Side-chain changes in a minibinder against a staphylococcal primase-like protein

The starting design was a 79-residue helical minibinder that lay with its first and third helices against the target, a primase-like DNA-binding domain-containing protein from Staphylococcus (possibly a single domain of it).

Target sequence: INMDFKKFIIPQVSAKMLEEYKQDNDPVYDFKVVEFDTWNVDKVSQAIVYYRYKLFCENSGYRPLSERKFYKTFEQHLSKKWRKDRARYYSVSDLQNKVGYFEPTLLPNGEPRQSYIKVV

Starting binder sequence: HLTGEEKRSIRIGMAKANLDANKRLLAAGVAKLSPEERQAILREAIAKYAPYFGPKNEEVAKEIEKKFAKMVERMLRSQ

Here is the predicted structure of the unmutated complex.
Amino acid sequence: INMDFKKFIIPQVSAKMLEEYKQDNDPVYDFKVVEFDTWNVDKVSQAIVYYRYKLFCENSGYRPLSERKFYKTFEQHLSKKWRKDRARYYSVSDLQNKVGYFEPTLLPNGEPRQSYIKVV
Amino acid sequence: HLTGEEKRSIRIGMAKANLDANKRLLAAGVAKLSPEERQAILREAIAKYAPYFGPKNEEVAKEIEKKFAKMVERMLRSQ
Repeated sequence: INMDFKKFIIPQVSAKMLEEYKQDNDPVYDFKVVEFDTWNVDKVSQAIVYYRYKLFCENSGYRPLSERKFYKTFEQHLSKKWRKDRARYYSVSDLQNKVGYFEPTLLPNGEPRQSYIKVV
Repeated sequence: HLTGEEKRSIRIGMAKANLDANKRLLAAGVAKLSPEERQAILREAIAKYAPYFGPKNEEVAKEIEKKFAKMVERMLRSQ
């Protein structure tokens, strides 16, 4: 249903109301809230985020988006506290302990990986 | 039968229970645990998130157990 253009004067909707709308229709947003936002990490490889998203979908009954569509959608939800850049990782287990299981081959030791990095 | 909100609550609870159990398996070392110890971890996670499941808690627990078994297999293969 298209919004009526005469109502472009958007009423001030509460942050709660906007949050509920996103939750109702967006498994990527649900993944972010349930998993990503609870990870206590300064950086994480994009491939690891997608792997965890796919498991979230498997565990919760959603059909996952393709990798490219996932990154596009997920990044619309990311706050400006995150930036994209390459980063290196030296311990699979240290990251797994924070984000949950992922295939260790996704995180080659010391090799640069496209990542989401927390801006201080 | 279930509303959209109830279905979503079940899905979110399943994801939270699996994540909790996943992290506990990793922290203990999955290969160091007996099958019974792994199941105890799972049952504790299901109980923690049971309010998300409502009257469907037994059916949901069985689904969670199936997905948990797959995760344990993945973890053991990678170790």

On binder helix 1, Arg8 formed a salt bridge with target Asp30, Arg11 rested on target Ser60 and Tyr62, Ala15 met target Phe56, and Asn22 hydrogen-bonded to the backbone of target Tyr101. On helix 3, Arg74 paired with target Glu58, while Met71, Met75 and Ser78 gathered around the same Tyr101. All structures and effects described here were computed, and none was confirmed by experiment. Each mutant was made from the running best and compared with it.

1. R11E was predicted to impair binding severely. Arg11 had packed against target Ser60 and Tyr62 and hydrogen-bonded to the latter, whereas the mutant had no reliable placement. A shorter, acidic side chain probably suited this spot poorly, with target Asp30 nearby. The starting design remained the running best.

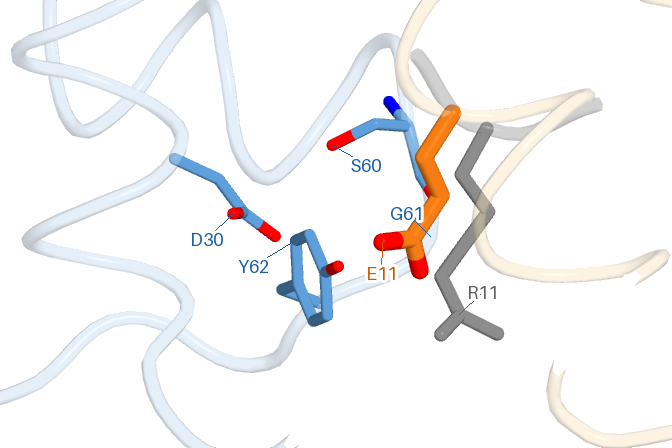
R11E overlaid on the earlier pose near target Asp30, Ser60 and Tyr62, with the old side chain gray, the new one orange and target residues blue. Dashes in these pictures mark polar contacts in a single prediction; the description keeps to bonds found in a majority of the models.

2. R11Y with L26A also brought a large predicted loss of binding and was discarded. The pair replaced the flexible Arg11 with a rigid ring and trimmed Leu26, which had covered target Gln96, Gly100 and Tyr101. No dependable pose emerged, and either change could have been responsible.

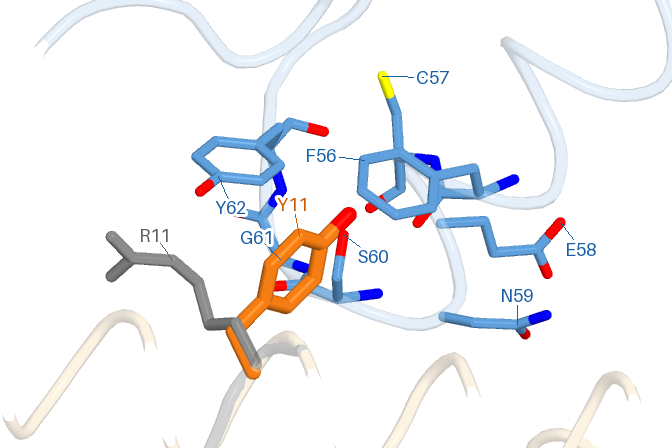
R11Y overlaid on the earlier pose beside target Asn59, Ser60 and Tyr62.

3. N22E was predicted to improve binding. Like the asparagine, Glu22 packed on target Tyr101 and hydrogen-bonded to its backbone, but it added a salt bridge with target Arg52. The extra reach and negative charge apparently outweighed the loss of contact between binder Leu26 and target Gln96. This mutant became the running best.

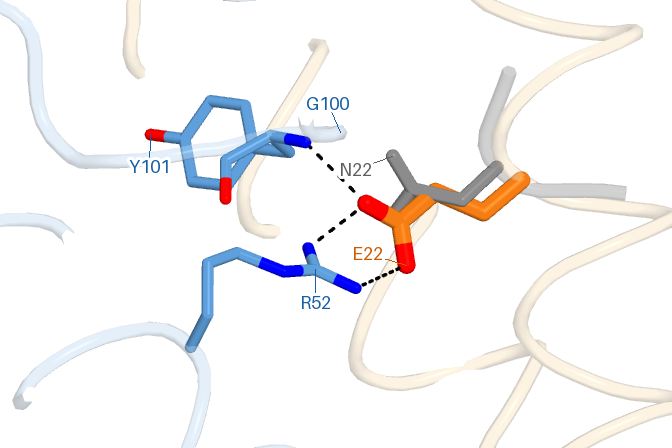
N22E with target Arg52, Gly100 and Tyr101.

4. Together, R11K and R74K were predicted to weaken binding greatly, and neither was kept. Lys11 still lay on target Ser60 and Tyr62, but Lys74 lacked the arginine's salt bridge with target Glu58. The binder shifted, and its Lys70 also lost a bridge to Glu58. Positive charge alone therefore seemed insufficient at one or both positions, perhaps because lysine lacks arginine's broad hydrogen-bonding tip.

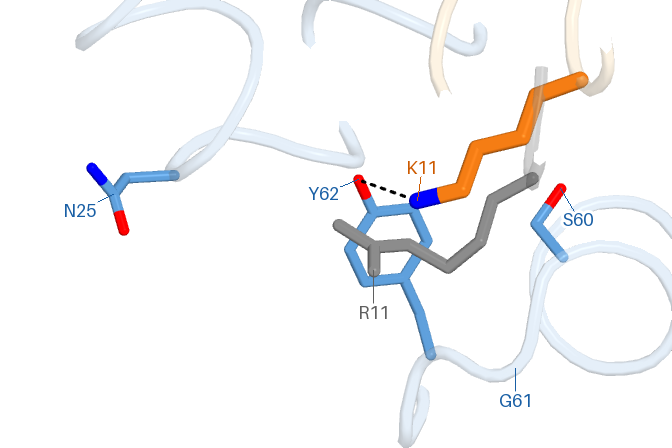
R11K beside target Asn25, Ser60 and Tyr62.

5. Predicted binding fell sharply with M14Q and E22H, which were set aside. Position 14 only grazed the target around Asn59 before and after. His22 hydrogen-bonded to target Arg52, but the salt bridge and the contacts with target Tyr101 disappeared as the pose moved. Position 22 was thus the likelier cause, although it was not changed alone.

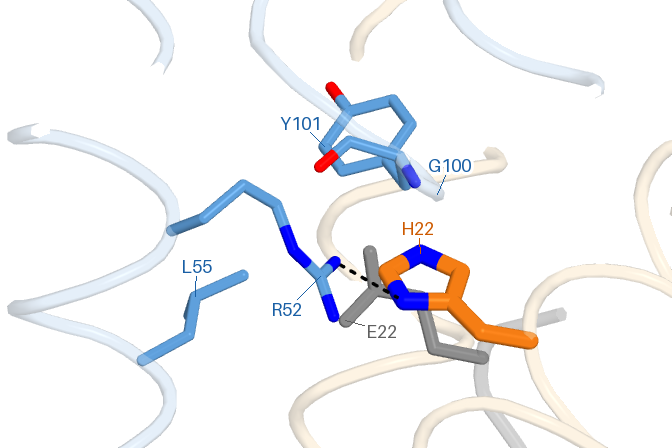
E22H among target Arg52, Leu55 and Tyr101.

6. R8Q with L26V left predicted binding essentially unchanged, so the running best stood. Gln8 traded the salt bridge with target Asp30 for hydrogen bonds to Asp30, Tyr62 and the Gln23 backbone. Val26 kept target Tyr101 and met Gln96 and Asn97 in place of Gly100. Neutral hydrogen bonds may have substituted for the charge pair, unless the two changes offset each other.

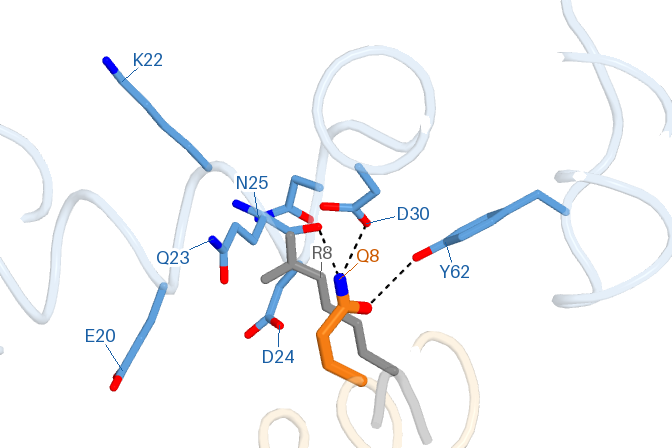
R8Q near target Gln23, Asp24, Asp30 and Tyr62.

7. The combination of L26Q and M71Y was predicted to impair binding and was dropped. Gln26 merely brushed the target Gly100 and Tyr101 on which leucine had rested. On helix 3, Tyr71 retained target Leu55 and hydrogen-bonded to Arg52, but left Tyr101. Binder Lys67 and Ser78 also lost packing as the pose shifted, possibly to accommodate the bulky ring.

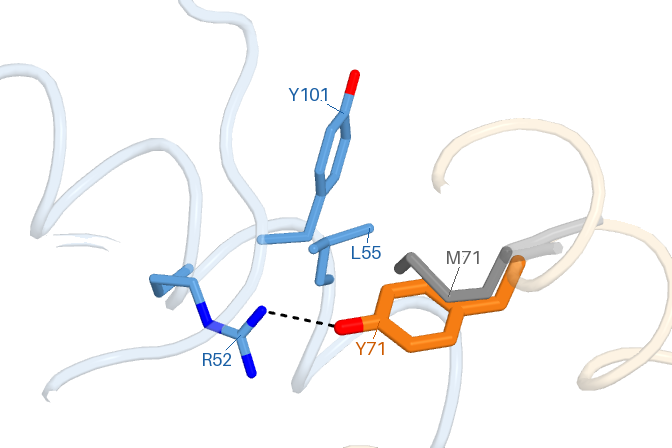
M71Y with target Arg52, Leu55 and Tyr101.

8. E22L alone was predicted to impair binding drastically and was not retained. Leucine could supply neither the salt bridge to target Arg52 nor the hydrogen bond to the target Tyr101 backbone, and the mutant found no credible pose. This suggested that the site needed polar partners more than hydrophobic bulk.

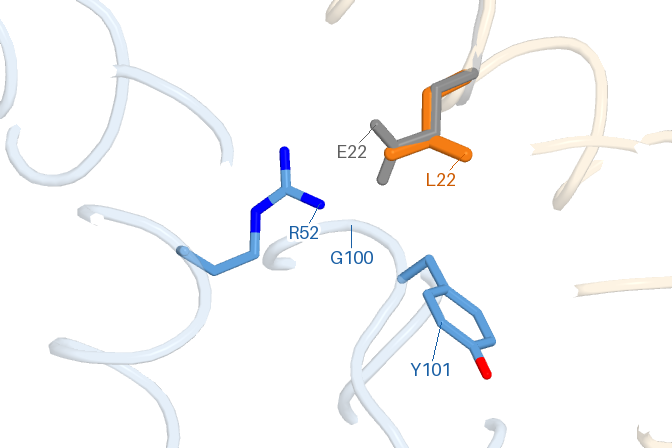
E22L overlaid on the earlier pose by target Arg52, Gly100 and Tyr101.

9. For L19E with S78V, the prediction was much weaker binding, and both were rejected. Leu19 had packed against target Glu35, so Glu19 put two negative charges close together. Near the end of helix 3, Val78 kept target Pro104 but lost Tyr101. Repulsion plausibly drove the accompanying shift in pose, though the valine may have contributed.

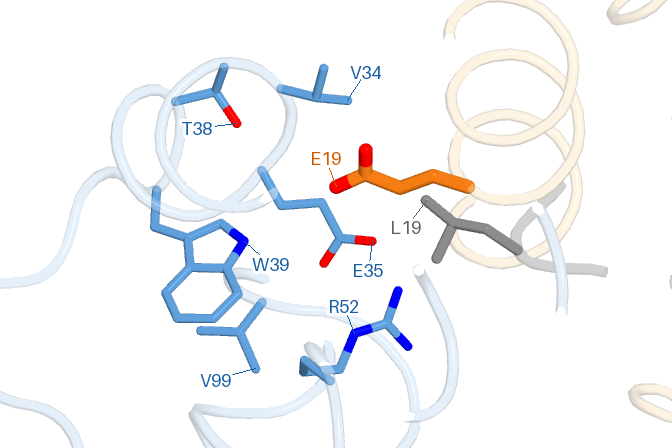
L19E near target Val34, Glu35 and Arg52.

10. E22M and M75I together caused a steep drop in predicted binding and went no further. Ile75 packed on target Tyr101 as methionine had, but Met22 scarcely reached that residue and had no bond to target Arg52. The binder moved and lost contacts with target Glu58 and Asn59. As with leucine, the missing polar anchor at position 22 was the probable explanation.

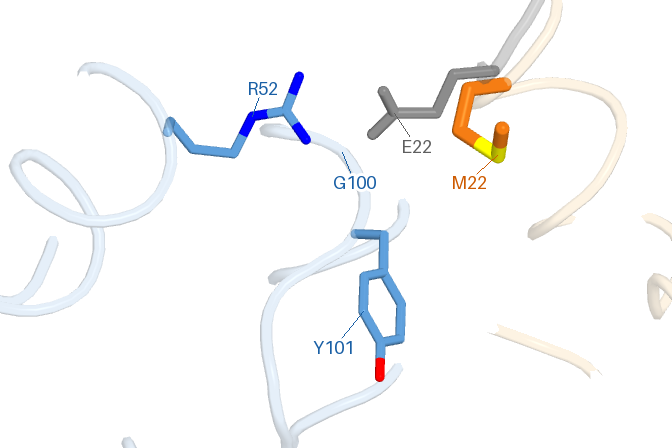
E22M beside target Arg52, Gly100 and Tyr101.

11. R8N with E22Q was predicted to impair binding heavily, leaving the running best in place. The short Asn8 made only glancing contact with target Asp30 and Tyr62. Gln22 hydrogen-bonded to target Arg52 and the Tyr101 backbone, but without charge or packing on Tyr101. Both changes removed a salt bridge, and their shares of the loss could not be separated.

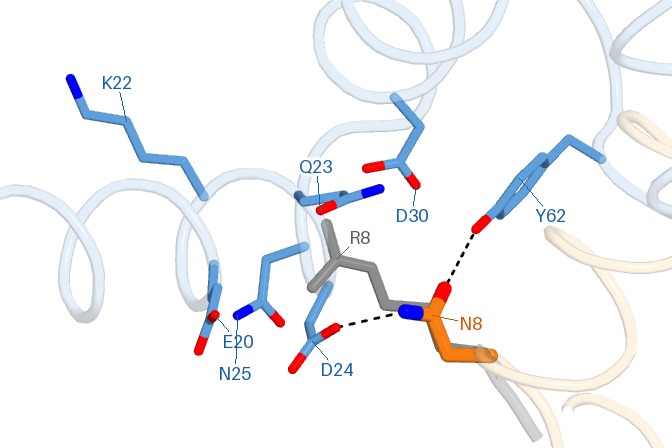
R8N near target Gln23, Asp30 and Tyr62.

12. Binding was predicted to suffer from M14Y, which was not adopted. Tyr14 packed on target Asn59, which methionine had hardly reached. The pose shifted, however, and binder Arg11, Leu-sized Asn18 and Lys67 lost their packing on target Ser60, Asn59 and Glu58, respectively. The ring seemed to gain its contact at its neighbours' expense.

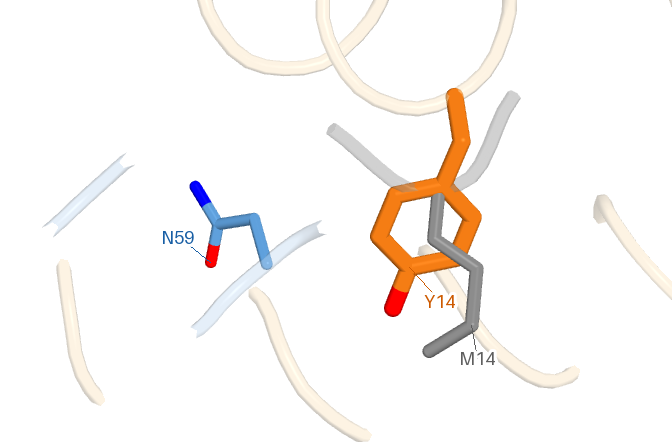
M14Y next to target Asn59.

13. K16L with N18L was predicted to improve binding, and this mutant became the running best. Leu16 touched target Val34 less than lysine had, while Leu18 took over the packing on target Asn59. In the adjusted pose, binder Lys67 and Ser78 gained hydrogen bonds to the target Glu58 backbone and Tyr101, respectively, but Lys70 lost its salt bridge and Met71 its packing. These contacts did not clearly explain the gain, though leucine's preference for helices may have helped.

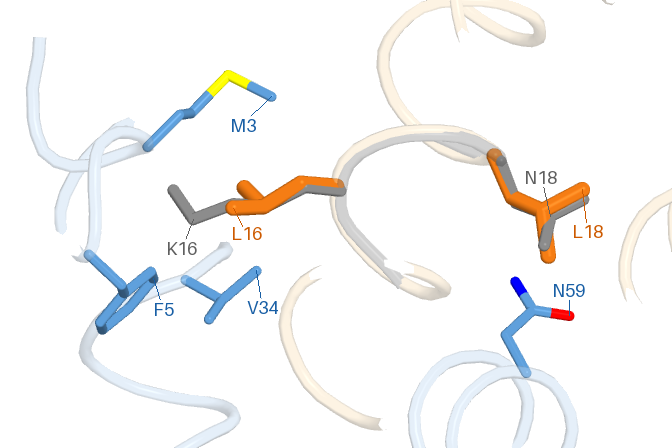
K16L and N18L with target Phe5, Val34 and Asn59, the old binder overlaid on the new pose.

14. A large impairment of binding was predicted for R11Q with I12R, and the pair was abandoned. Gln11 hydrogen-bonded to target Tyr62 and the Ser60 backbone. Arg12 kept target Val34 but lost isoleucine's contact with Phe5, and it formed a salt bridge with target Asp30, while binder Arg8 switched from Asp30 to Asp24. The new bonds apparently could not compensate for losing Arg11, the nonpolar Ile12, or both.

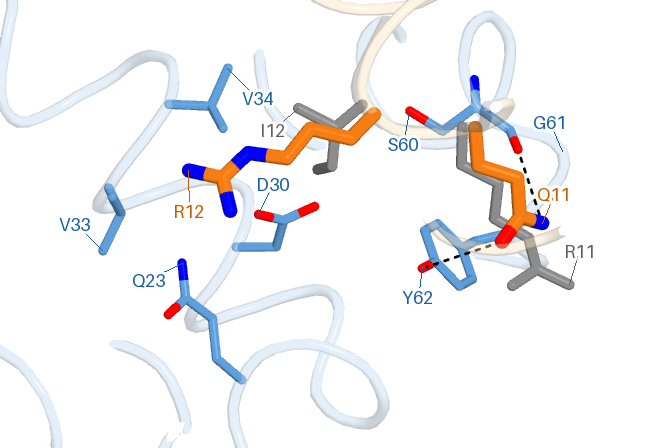
R11Q and I12R among target Asp30, Val34, Ser60 and Tyr62.

15. E5R made no appreciable difference to predicted binding and was not carried forward. Near the start of helix 1, glutamate had skimmed target Phe8, and arginine skimmed target Asp24 in a shifted pose. Neither engaged firmly, which probably explained the tolerance of a charge reversal.

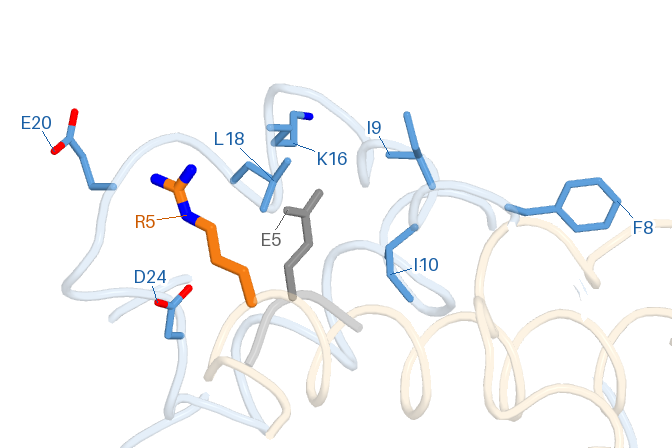
E5R in the vicinity of target Phe8, Ile10, Leu18 and Asp24.

16. R8H with M71Q was predicted to improve binding and replaced the running best. His8 exchanged the salt bridge for hydrogen bonds to target Ser14 and Asp30 and packed against target Met17 and Leu18. Gln71 settled on target Leu55, whereas Met71 had lacked a steady contact, and binder Ser78 packed on target Pro104. The compact ring plausibly suited a partly polar, partly hydrophobic site, but neither change was tested alone.

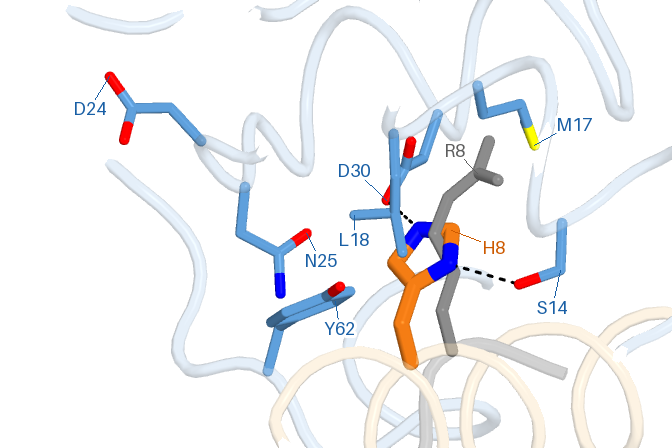
R8H with target Ser14, Met17, Leu18 and Asp30.

That last mutant was the best overall. It carried R8H, K16L, N18L, N22E and M71Q, and was predicted to bind far better than the starting design, with a confidently modelled interface. Binder Leu2, Glu6, Ile10 and Pro55 now also packed on target Phe8.

Final binder sequence: HLTGEEKHSIRIGMALALLDAEKRLLAAGVAKLSPEERQAILREAIAKYAPYFGPKNEEVAKEIEKKFAKQVERMLRSQ

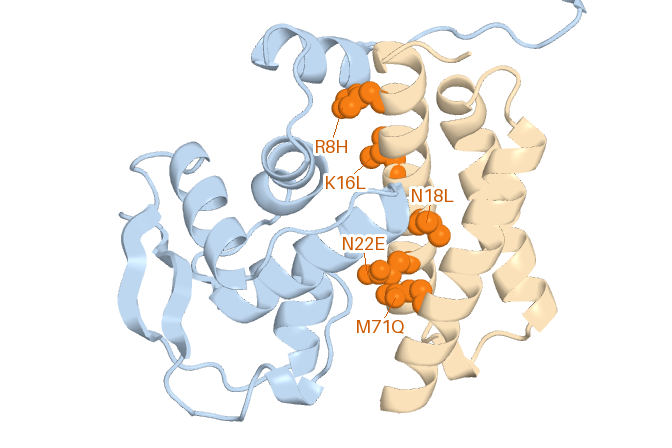
The final complex, with the target pale blue, the binder pale orange and side chains differing from the start as orange spheres.

The predictions favored glutamate at binder position 22, bridging target Arg52 and the Tyr101 backbone, and arginine at position 11, against target Ser60 and Tyr62. Every mutant that replaced either fared far worse, although most carried a second change. With less direct evidence, they favored Arg74 opposite target Glu58, nonpolar Ile12 and Leu19 beside target Val34 and Glu35, and a side chain at position 8 able to bond with target Asp30. His8 with Gln71 was the best such combination, and leucines at 16 and 18 helped as a pair. The changes to avoid were an acid at 11, a hydrophobic residue at 22 and tyrosine at 14, and probably also an acid facing target Glu35 or a bulky ring at 71.